Designing a nanobody against holo-[acyl-carrier-protein] synthase

The site on this bacterial enzyme mixes greasy side chains with charges of both signs, spread over helices and a glycine-rich loop. A binder must cover the nonpolar surface while compensating the polar groups it takes out of water. All structures and outcomes here are computed, so each change in binding is a prediction rather than a measurement.

The target sequence is: MNFIGHGIDLVACERIRVILEKEGSPFEARVFTPAEIAYCRRKKDPVPHFAARFAAKEAYGKAMGVGLGASGDLLEVEVVHDEKGAPHLRLAGRAKELLEAAGGRAVLSLSHDGAFATASVIIFGA

The starting nanobody is: QVQLQESGGGLVQAGGSLRLSCAASGGVDRLRVMAWFRQAPGKAREFAAGIDLLLEKIDYEDSVKGRFTISRDNAKNTMYLQMNSLKPEDTAVYYCAAILNALNPKIRAPESYNYWGKGTQVTVSS

This is the structural model for those sequences.
């Protein structure tokens, strides 16, 4: 097992709230997959959950690292949940191709508390 | 395809002001970053100012901070660069550049940019 990269991102929930109030569904559709939107909108307050998913996408971009010109589209990095409710990344398109070219596997951790949401992504190879 | 057209360049005395415009067309609903780069004779193209349109975050290169102000008119898909207190060192071709819906874009790195305008000349005389 070899280390390839690590990214962390911290997102103020109020920033996401302001953007959602200002732009609404066009912002959601541009950044989040339909499944991610459905998941977040089932919550009593969807904003921390949107913030955490945005943080996850950004953390993945950081973990893939310095020097990549285009690291993939925001919609190509999706937060999904397994049977136990644990969050994982599902990749598509260029984001997936870059990870595979690096021989990597991405591991995700999410958290939100109060005003902030955060995500950590670690990439390592076989 | 995104197309970028700069305007507003010209000759100005040191201490003067100019306002550059960059009009974007084609595919503008997916724009994440718009930025100004500049290239002085015999030098590499260097970041001057940029805006992450998704996060509404603005970044300035240190030598222009406090003198240059970036802004945008979303209705016209036009970015502006207000350049005040101009110095002879500001003489360069100024390029507008854009990044589409990318993960964690490296705003200061020219290799991150997918689309470039043709440039507009700014000349600051002593």
């Amino acid at each position: 097992m070899n280390f390839i990269g690590h990214g962390i991102d911290l997102v103020a929930c109020e920033r996401i709230r302001v953007i959602l109030e200002k732009e609404g569904s066009p912002f959601e559709a541009r950044v989040f997959t339909p499944a991610e939107i459905a998941y977040c909108r089932r919550k009593k307050d969807p904003v921390p959950h949107f913030a955490a998913r945005f943080a996850a996408k950004e953390a993945y971009g950081k973990a893939m690292g310095v020097g990549l010109g285009a690291s993939g589209d925001l919609l190509e990095v999706e937060v999904v949940h397994d049977e136990k409710g644990a969050p994982h990344l599902r990749l598509a398109g260029r984001a997936k191709e870059l990870l595979e070219a690096a021989g990597g596997r991405a591991v995700l951790s999410l958290s939100h508390d109060g005003a902030f949401a955060t995500a950590s992504v670690i990439i390592f190879g076989a | 395809q995104v197309q970028l057209q700069e305007s507003g360049g010209g000759l100005v005395q040191a201490g003067g002001s100019l306002r550059l415009s960059c009009a974007a067309s084609g595919g503008v609903d997916r724009l994440r970053v718009m930025a100004w780069f500049r290239q002085a004779p015999g030098k590499a193209r260097e970041f001057a100012a940029g805006i992450d349109l998704l996060l509404e975050k603005i970044d300035y290169e240190d030598s222009v901070k406090g003198r240059f102000t970036i802004s945008r008119d979303n209705a016209k898909n036009t970015m502006y660069l207000q350049m005040n207190s101009l110095k002879p060192e500001d003489t360069a071709v100024y390029y507008c550049a854009a990044i589409l819906n990318a993960l964690n874009p490296k705003i200061r790195a020219p290799e991150s940019y997918n689309y470039w305008g043709k440039g507009t000349q700014v000349t600051v005389s002593s």

Numbering runs sequentially along each chain, not by an antibody scheme. Each step makes one swap in the baseline, the best design so far.

We begin with D to S at position 29, in CDR1, which seems to leave predicted complex formation unaffected. Either residue only grazes target R30, so the acidic charge appears to contribute little. The baseline stands.

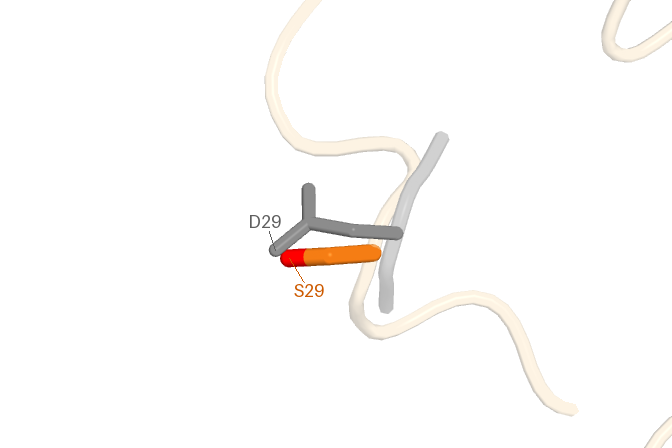
D to S at binder position 29, with no target residue near enough to draw; close-ups show old side chains in gray, new ones in orange and target residues in blue. Only one of the repeated predictions is pictured each time, with dashes for its possible hydrogen bonds; a bond that most other predictions lack is treated as absent in the text.

With R to D at position 32, also in CDR1, the binder is predicted to hold the target far more loosely. Arginine forms a salt bridge with target E58, whereas the variant cannot be placed reliably. Facing one acid with another probably trades attraction for repulsion. R32 stays.

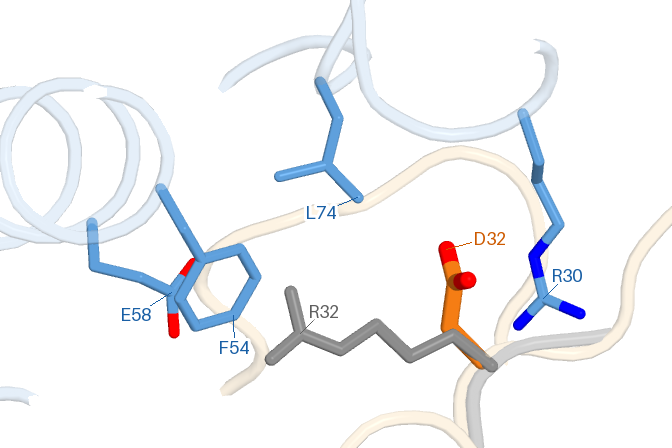
R to D at position 32, overlaid on the earlier pose, with target R30, F54, E58 and L74.

The binder bearing L to E at position 31, in CDR1, performs like the baseline in the prediction. Both residues hydrogen-bond to target R30 through their backbone, which needs no particular side chain. We keep leucine.

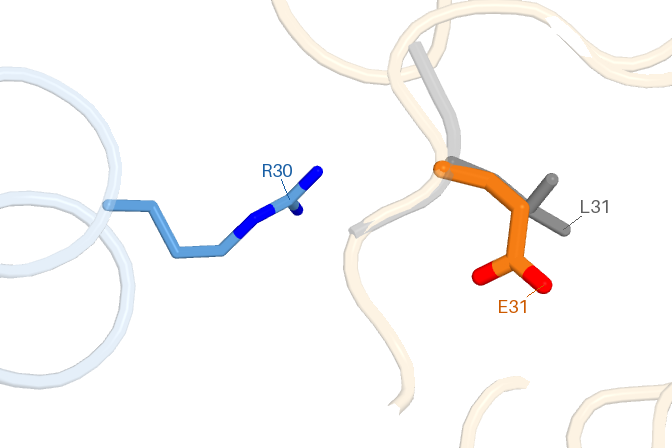
L to E at position 31, beside target R30.

Under L to Q at position 54, in CDR2, interaction with the target is expected to be strongly disfavored. Leucine rests against target F27, V31 and F54, and with glutamine the model finds no convincing arrangement. This greasy patch likely cannot repay an amide for the water it gives up. The swap is dropped.

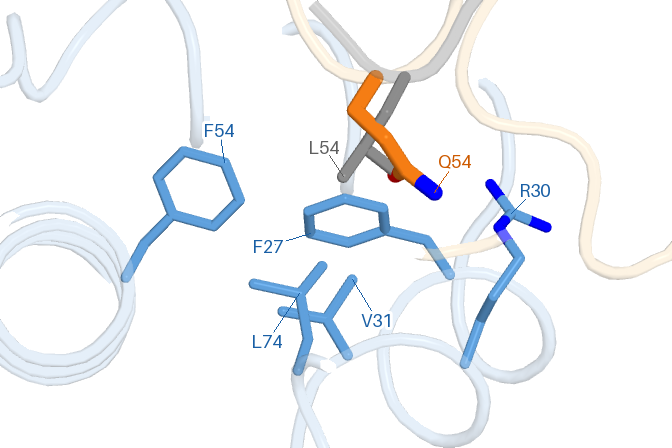
L to Q at position 54, with target F27, R30, V31, F54 and L74.

Predicted binding under R to K at position 32 is impaired. Lysine keeps the positive charge, yet its complex is too uncertain to show a bridge to target E58. Arginine's longer reach and flat, multi-donor guanidinium may matter as well, and we retain it.

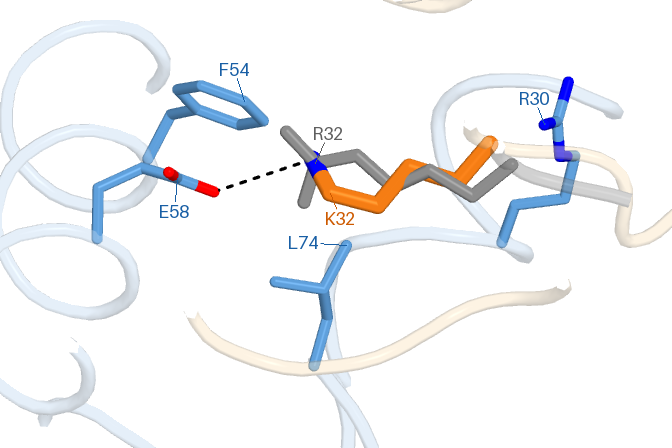
R to K at position 32, with target R30, F54, E58 and L74.

Relative to the baseline, S to Y at position 112, in CDR3, seems to leave modelled complex formation about the same. Serine has no lasting contact, while tyrosine hydrogen-bonds to the backbone of target G65 and touches target G69. Added contacts need not bring a net gain, and serine remains.

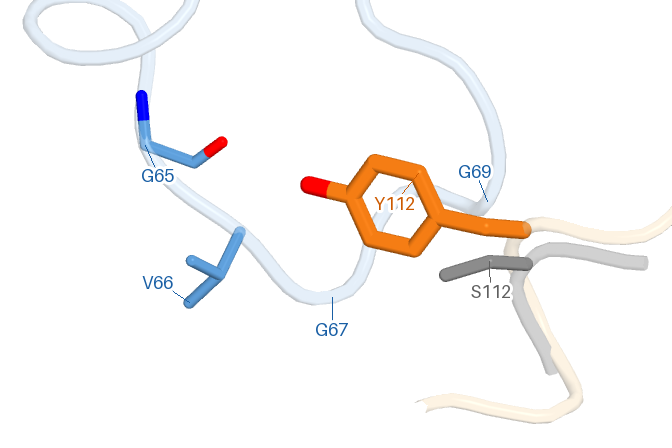
S to Y at position 112, with target G65, V66, G67 and G69.

As for R to Y at position 32, the computed grip on the target is looser. Tyrosine is large and can donate a hydrogen bond, but has no positive charge for target E58, and no dependable binding geometry emerges. Bulk is apparently no substitute, so the baseline holds.

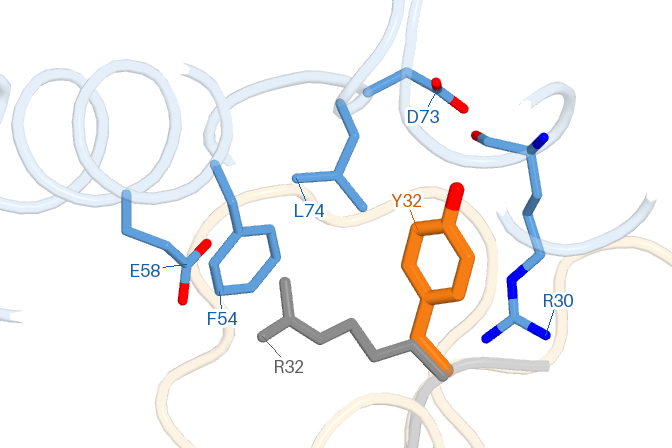
R to Y at position 32, overlaid on the earlier pose, with target R30, F54, E58, D73 and L74.

The binder carrying N to F at position 104, in CDR3, is predicted to match the baseline. Both residues lie against target G61 and K62 and bond to target E58 through their backbone. Main-chain placement may count for more here than side-chain polarity. Asparagine is kept.

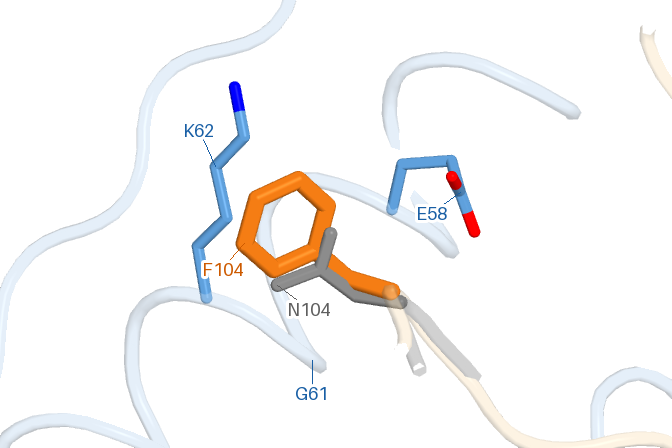
N to F at position 104, with target E58, G61 and K62.

Under K to R at position 57, in CDR2, the modelled interaction is essentially unaffected. Arginine adds contact with target R15, but like lysine it sets one positive charge near another. That mismatch persists, and the swap is not taken.

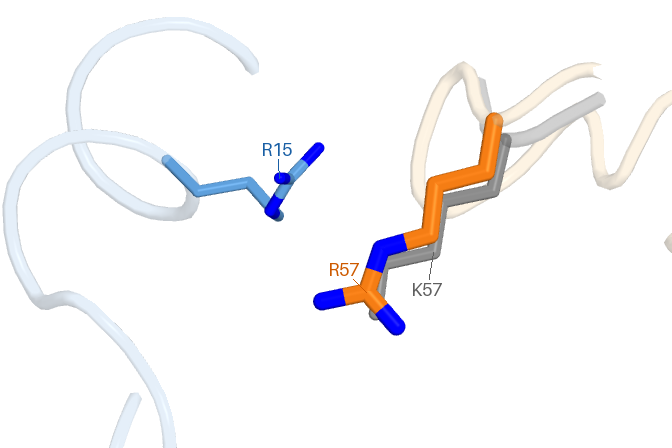
K to R at position 57, beside target R15.

Binding under L to Y at position 103, in CDR3, is predicted to improve. Leucine sits among target K57, Y60, S71, G72, D73, L74 and V77, with a backbone-to-backbone hydrogen bond to G72. Tyrosine keeps all but the S71 contact and reaches target G61 and A95, while binder K106 now meets target G67. The ring plausibly fills this pocket more completely. Y103 enters the baseline.

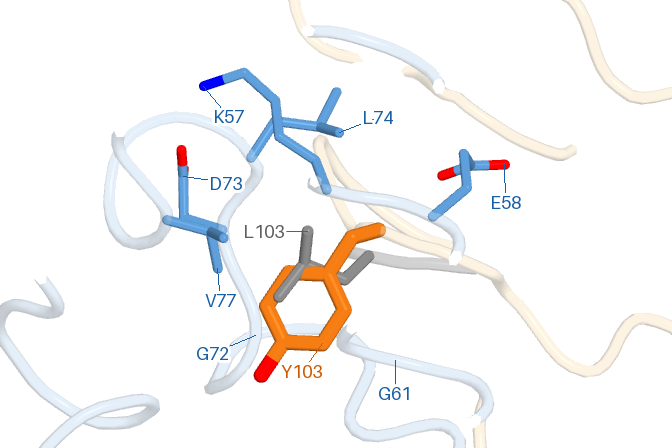
L to Y at position 103, with target K57, E58, G61, G72, D73, L74 and V77.

Against this baseline, I to L at position 99, in CDR3, appears neutral for predicted complex formation. A faint touch on target G69 disappears, as does the contact of binder K106 with target G67. Neither seems important, and I99 stays.

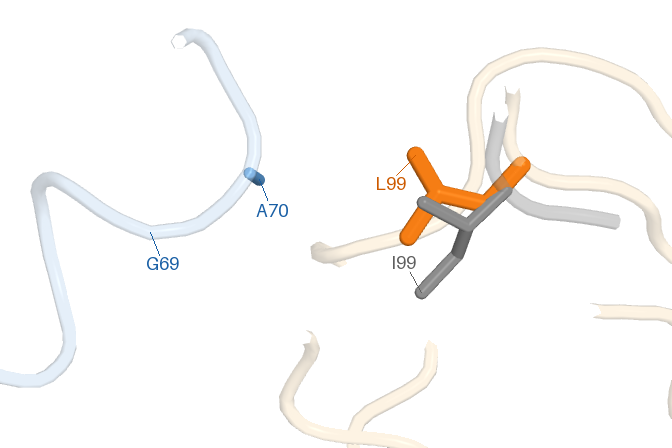
I to L at position 99, with target G69 and A70.

With R to E at position 32, the binder is expected to bind much more loosely. As with aspartate, an acid replaces the partner of target E58, and the complex has no trustworthy placement. Both acids cost more than lysine or tyrosine, consistent with repulsion on top of a lost bridge. We discard it.

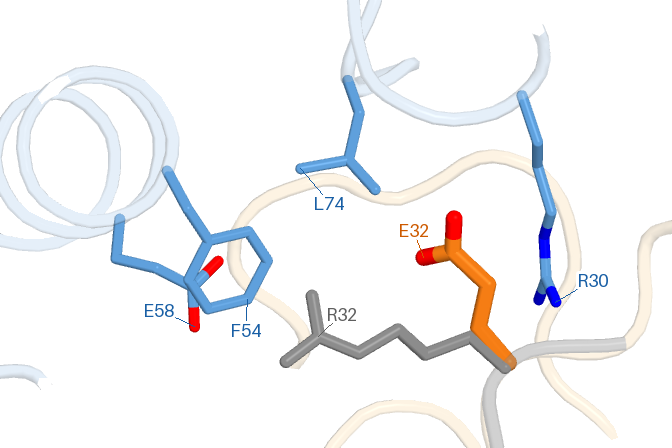
R to E at position 32, overlaid on the earlier pose, with target R30, F54, E58 and L74.

The binder bearing Y to Q at position 103 is computed to perform about as well as the baseline. Glutamine touches fewer residues, retaining target K57, L74 and V77, and hydrogen-bonds to the backbone of target D73. That bond may offset the lost surface, so a ring is not essential. Tyrosine remains.

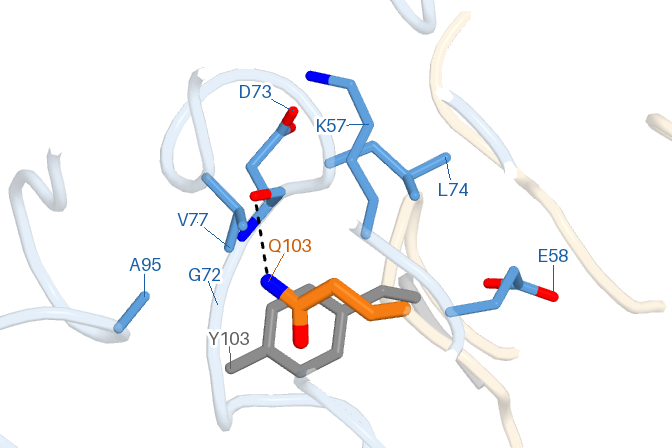
Y to Q at position 103, with target K57, E58, G72, D73, L74, V77 and A95.

Under Y to K at position 103, the predicted interaction is heavily disfavored. Lysine still occupies the pocket and bonds to the backbone of target S71 and G72, but binder L54, N101 and N104 each lose a contact. Since neutral glutamine is tolerated, burying a positive charge beside target K57 is the likely problem. The baseline is unchanged.

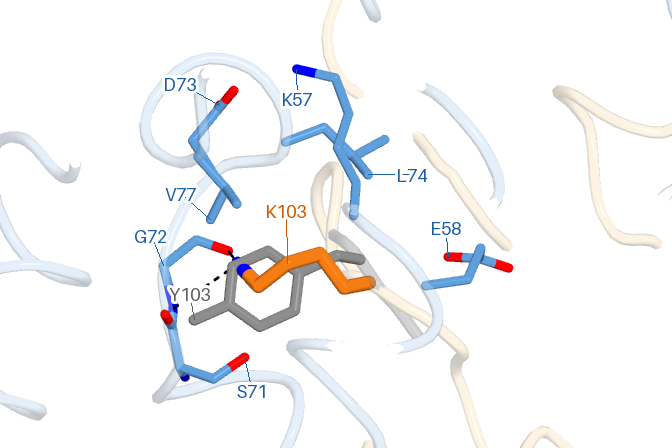
Y to K at position 103, with target K57, E58, S71, G72, D73, L74 and V77.

Modelled binding under L to I at position 54 is improved. Isoleucine keeps target F27 and F54, leaves V31, and adds a backbone hydrogen bond to target R15. Binder E56 gains a salt bridge to that arginine and Y103 bonds to the backbone of target G69, although binder R30 loses its bridge to target D73. Branching nearer the backbone may reseat the loop while keeping the patch nonpolar. I54 joins the baseline.

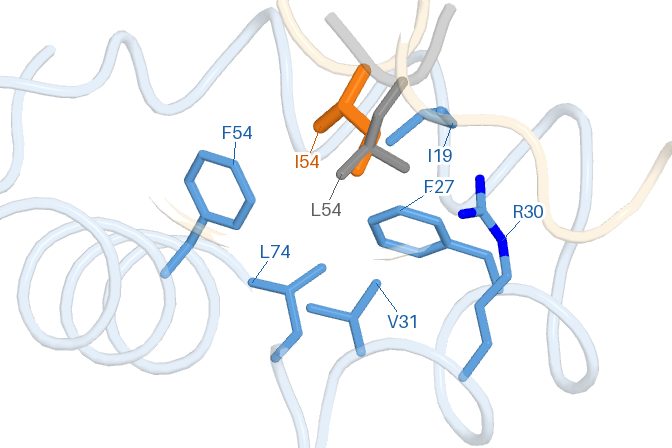
L to I at position 54, with target I19, F27, R30, V31, F54 and L74.

Relative to that baseline, Y to W at position 103 seems to disfavor predicted complex formation severely. Tryptophan shifts toward target E76, R94 and A95, losing tyrosine's hydrogen bonds to target G69, S71 and G72. Binder N104 also loses its bonds to target G61, A70 and S71. The double ring is probably too bulky to sit in the same way, so Y103 stays.

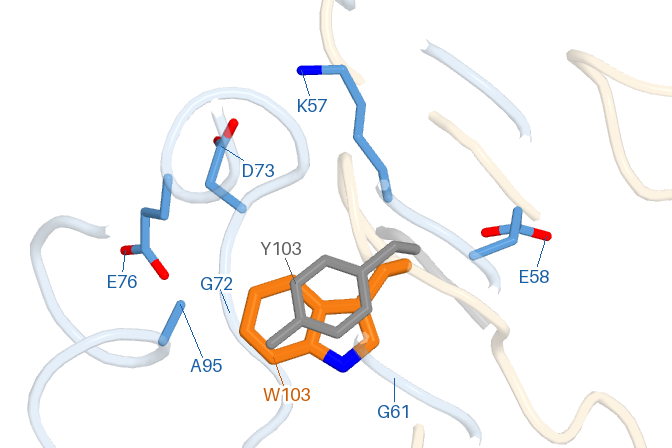
Y to W at position 103, with target K57, E58, G61, G72, D73, E76 and A95.

With L to W at position 31, predicted binding is far looser. The backbone bond to target R30 survives, but binder E56 loses its bridge to target R15 and binder N101 shifts its packing from target R30 to L74. Local contacts do not explain this; as glutamate was tolerated earlier, bulk may be disturbing the binder's loops. Leucine is retained.

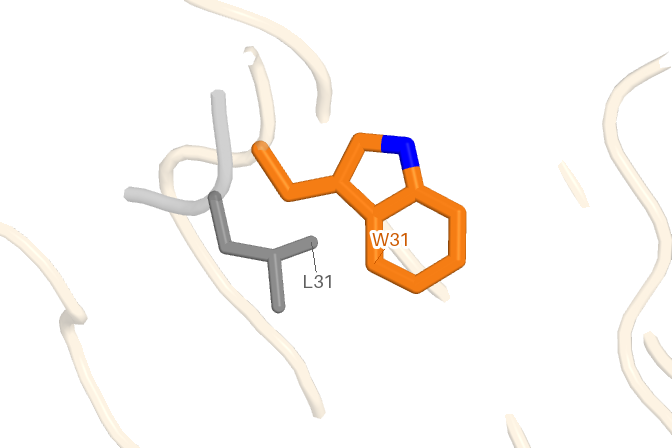
L to W at position 31, with no target residue near enough to draw.

The best design overall carries L to Y at position 103 and L to I at position 54. It is predicted to bind far better than the start, with moderate confidence in the modelled interface.

Its sequence is: QVQLQESGGGLVQAGGSLRLSCAASGGVDRLRVMAWFRQAPGKAREFAAGIDLILEKIDYEDSVKGRFTISRDNAKNTMYLQMNSLKPEDTAVYYCAAILNAYNPKIRAPESYNYWGKGTQVTVSS

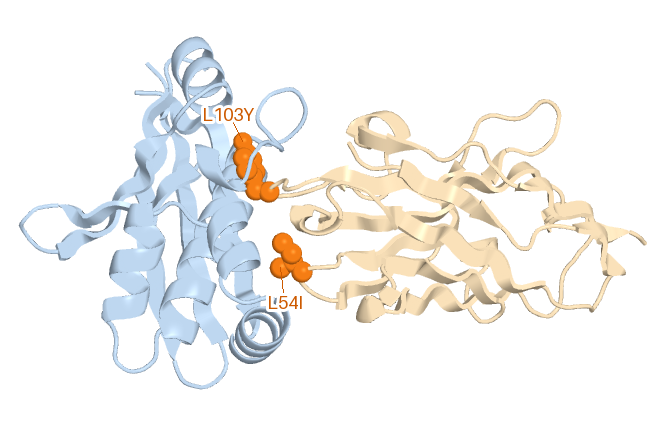
The final complex, with the target in pale blue, the binder in pale orange and the changed side chains as orange spheres.

For this target, the predictions favor three main anchors on the binder. Position 32 wants arginine opposite target E58; lysine and tyrosine fall short, and acids are worst. Position 54 wants a nonpolar side chain against target F27 and F54, with isoleucine preferred to leucine and glutamine to be avoided. Position 103 wants a neutral residue that fits among target K57, L74 and V77 and can hydrogen-bond to the adjacent loop backbone: tyrosine, or comparably glutamine, but not lysine or tryptophan.

Around these, binder E56 pairs with target R15, while N101 and N104 supply hydrogen bonds. Positions 29, 57, 99, 104 and 112 tolerate the swaps tried without gaining from them, and position 31 accepts glutamate but should be kept free of tryptophan.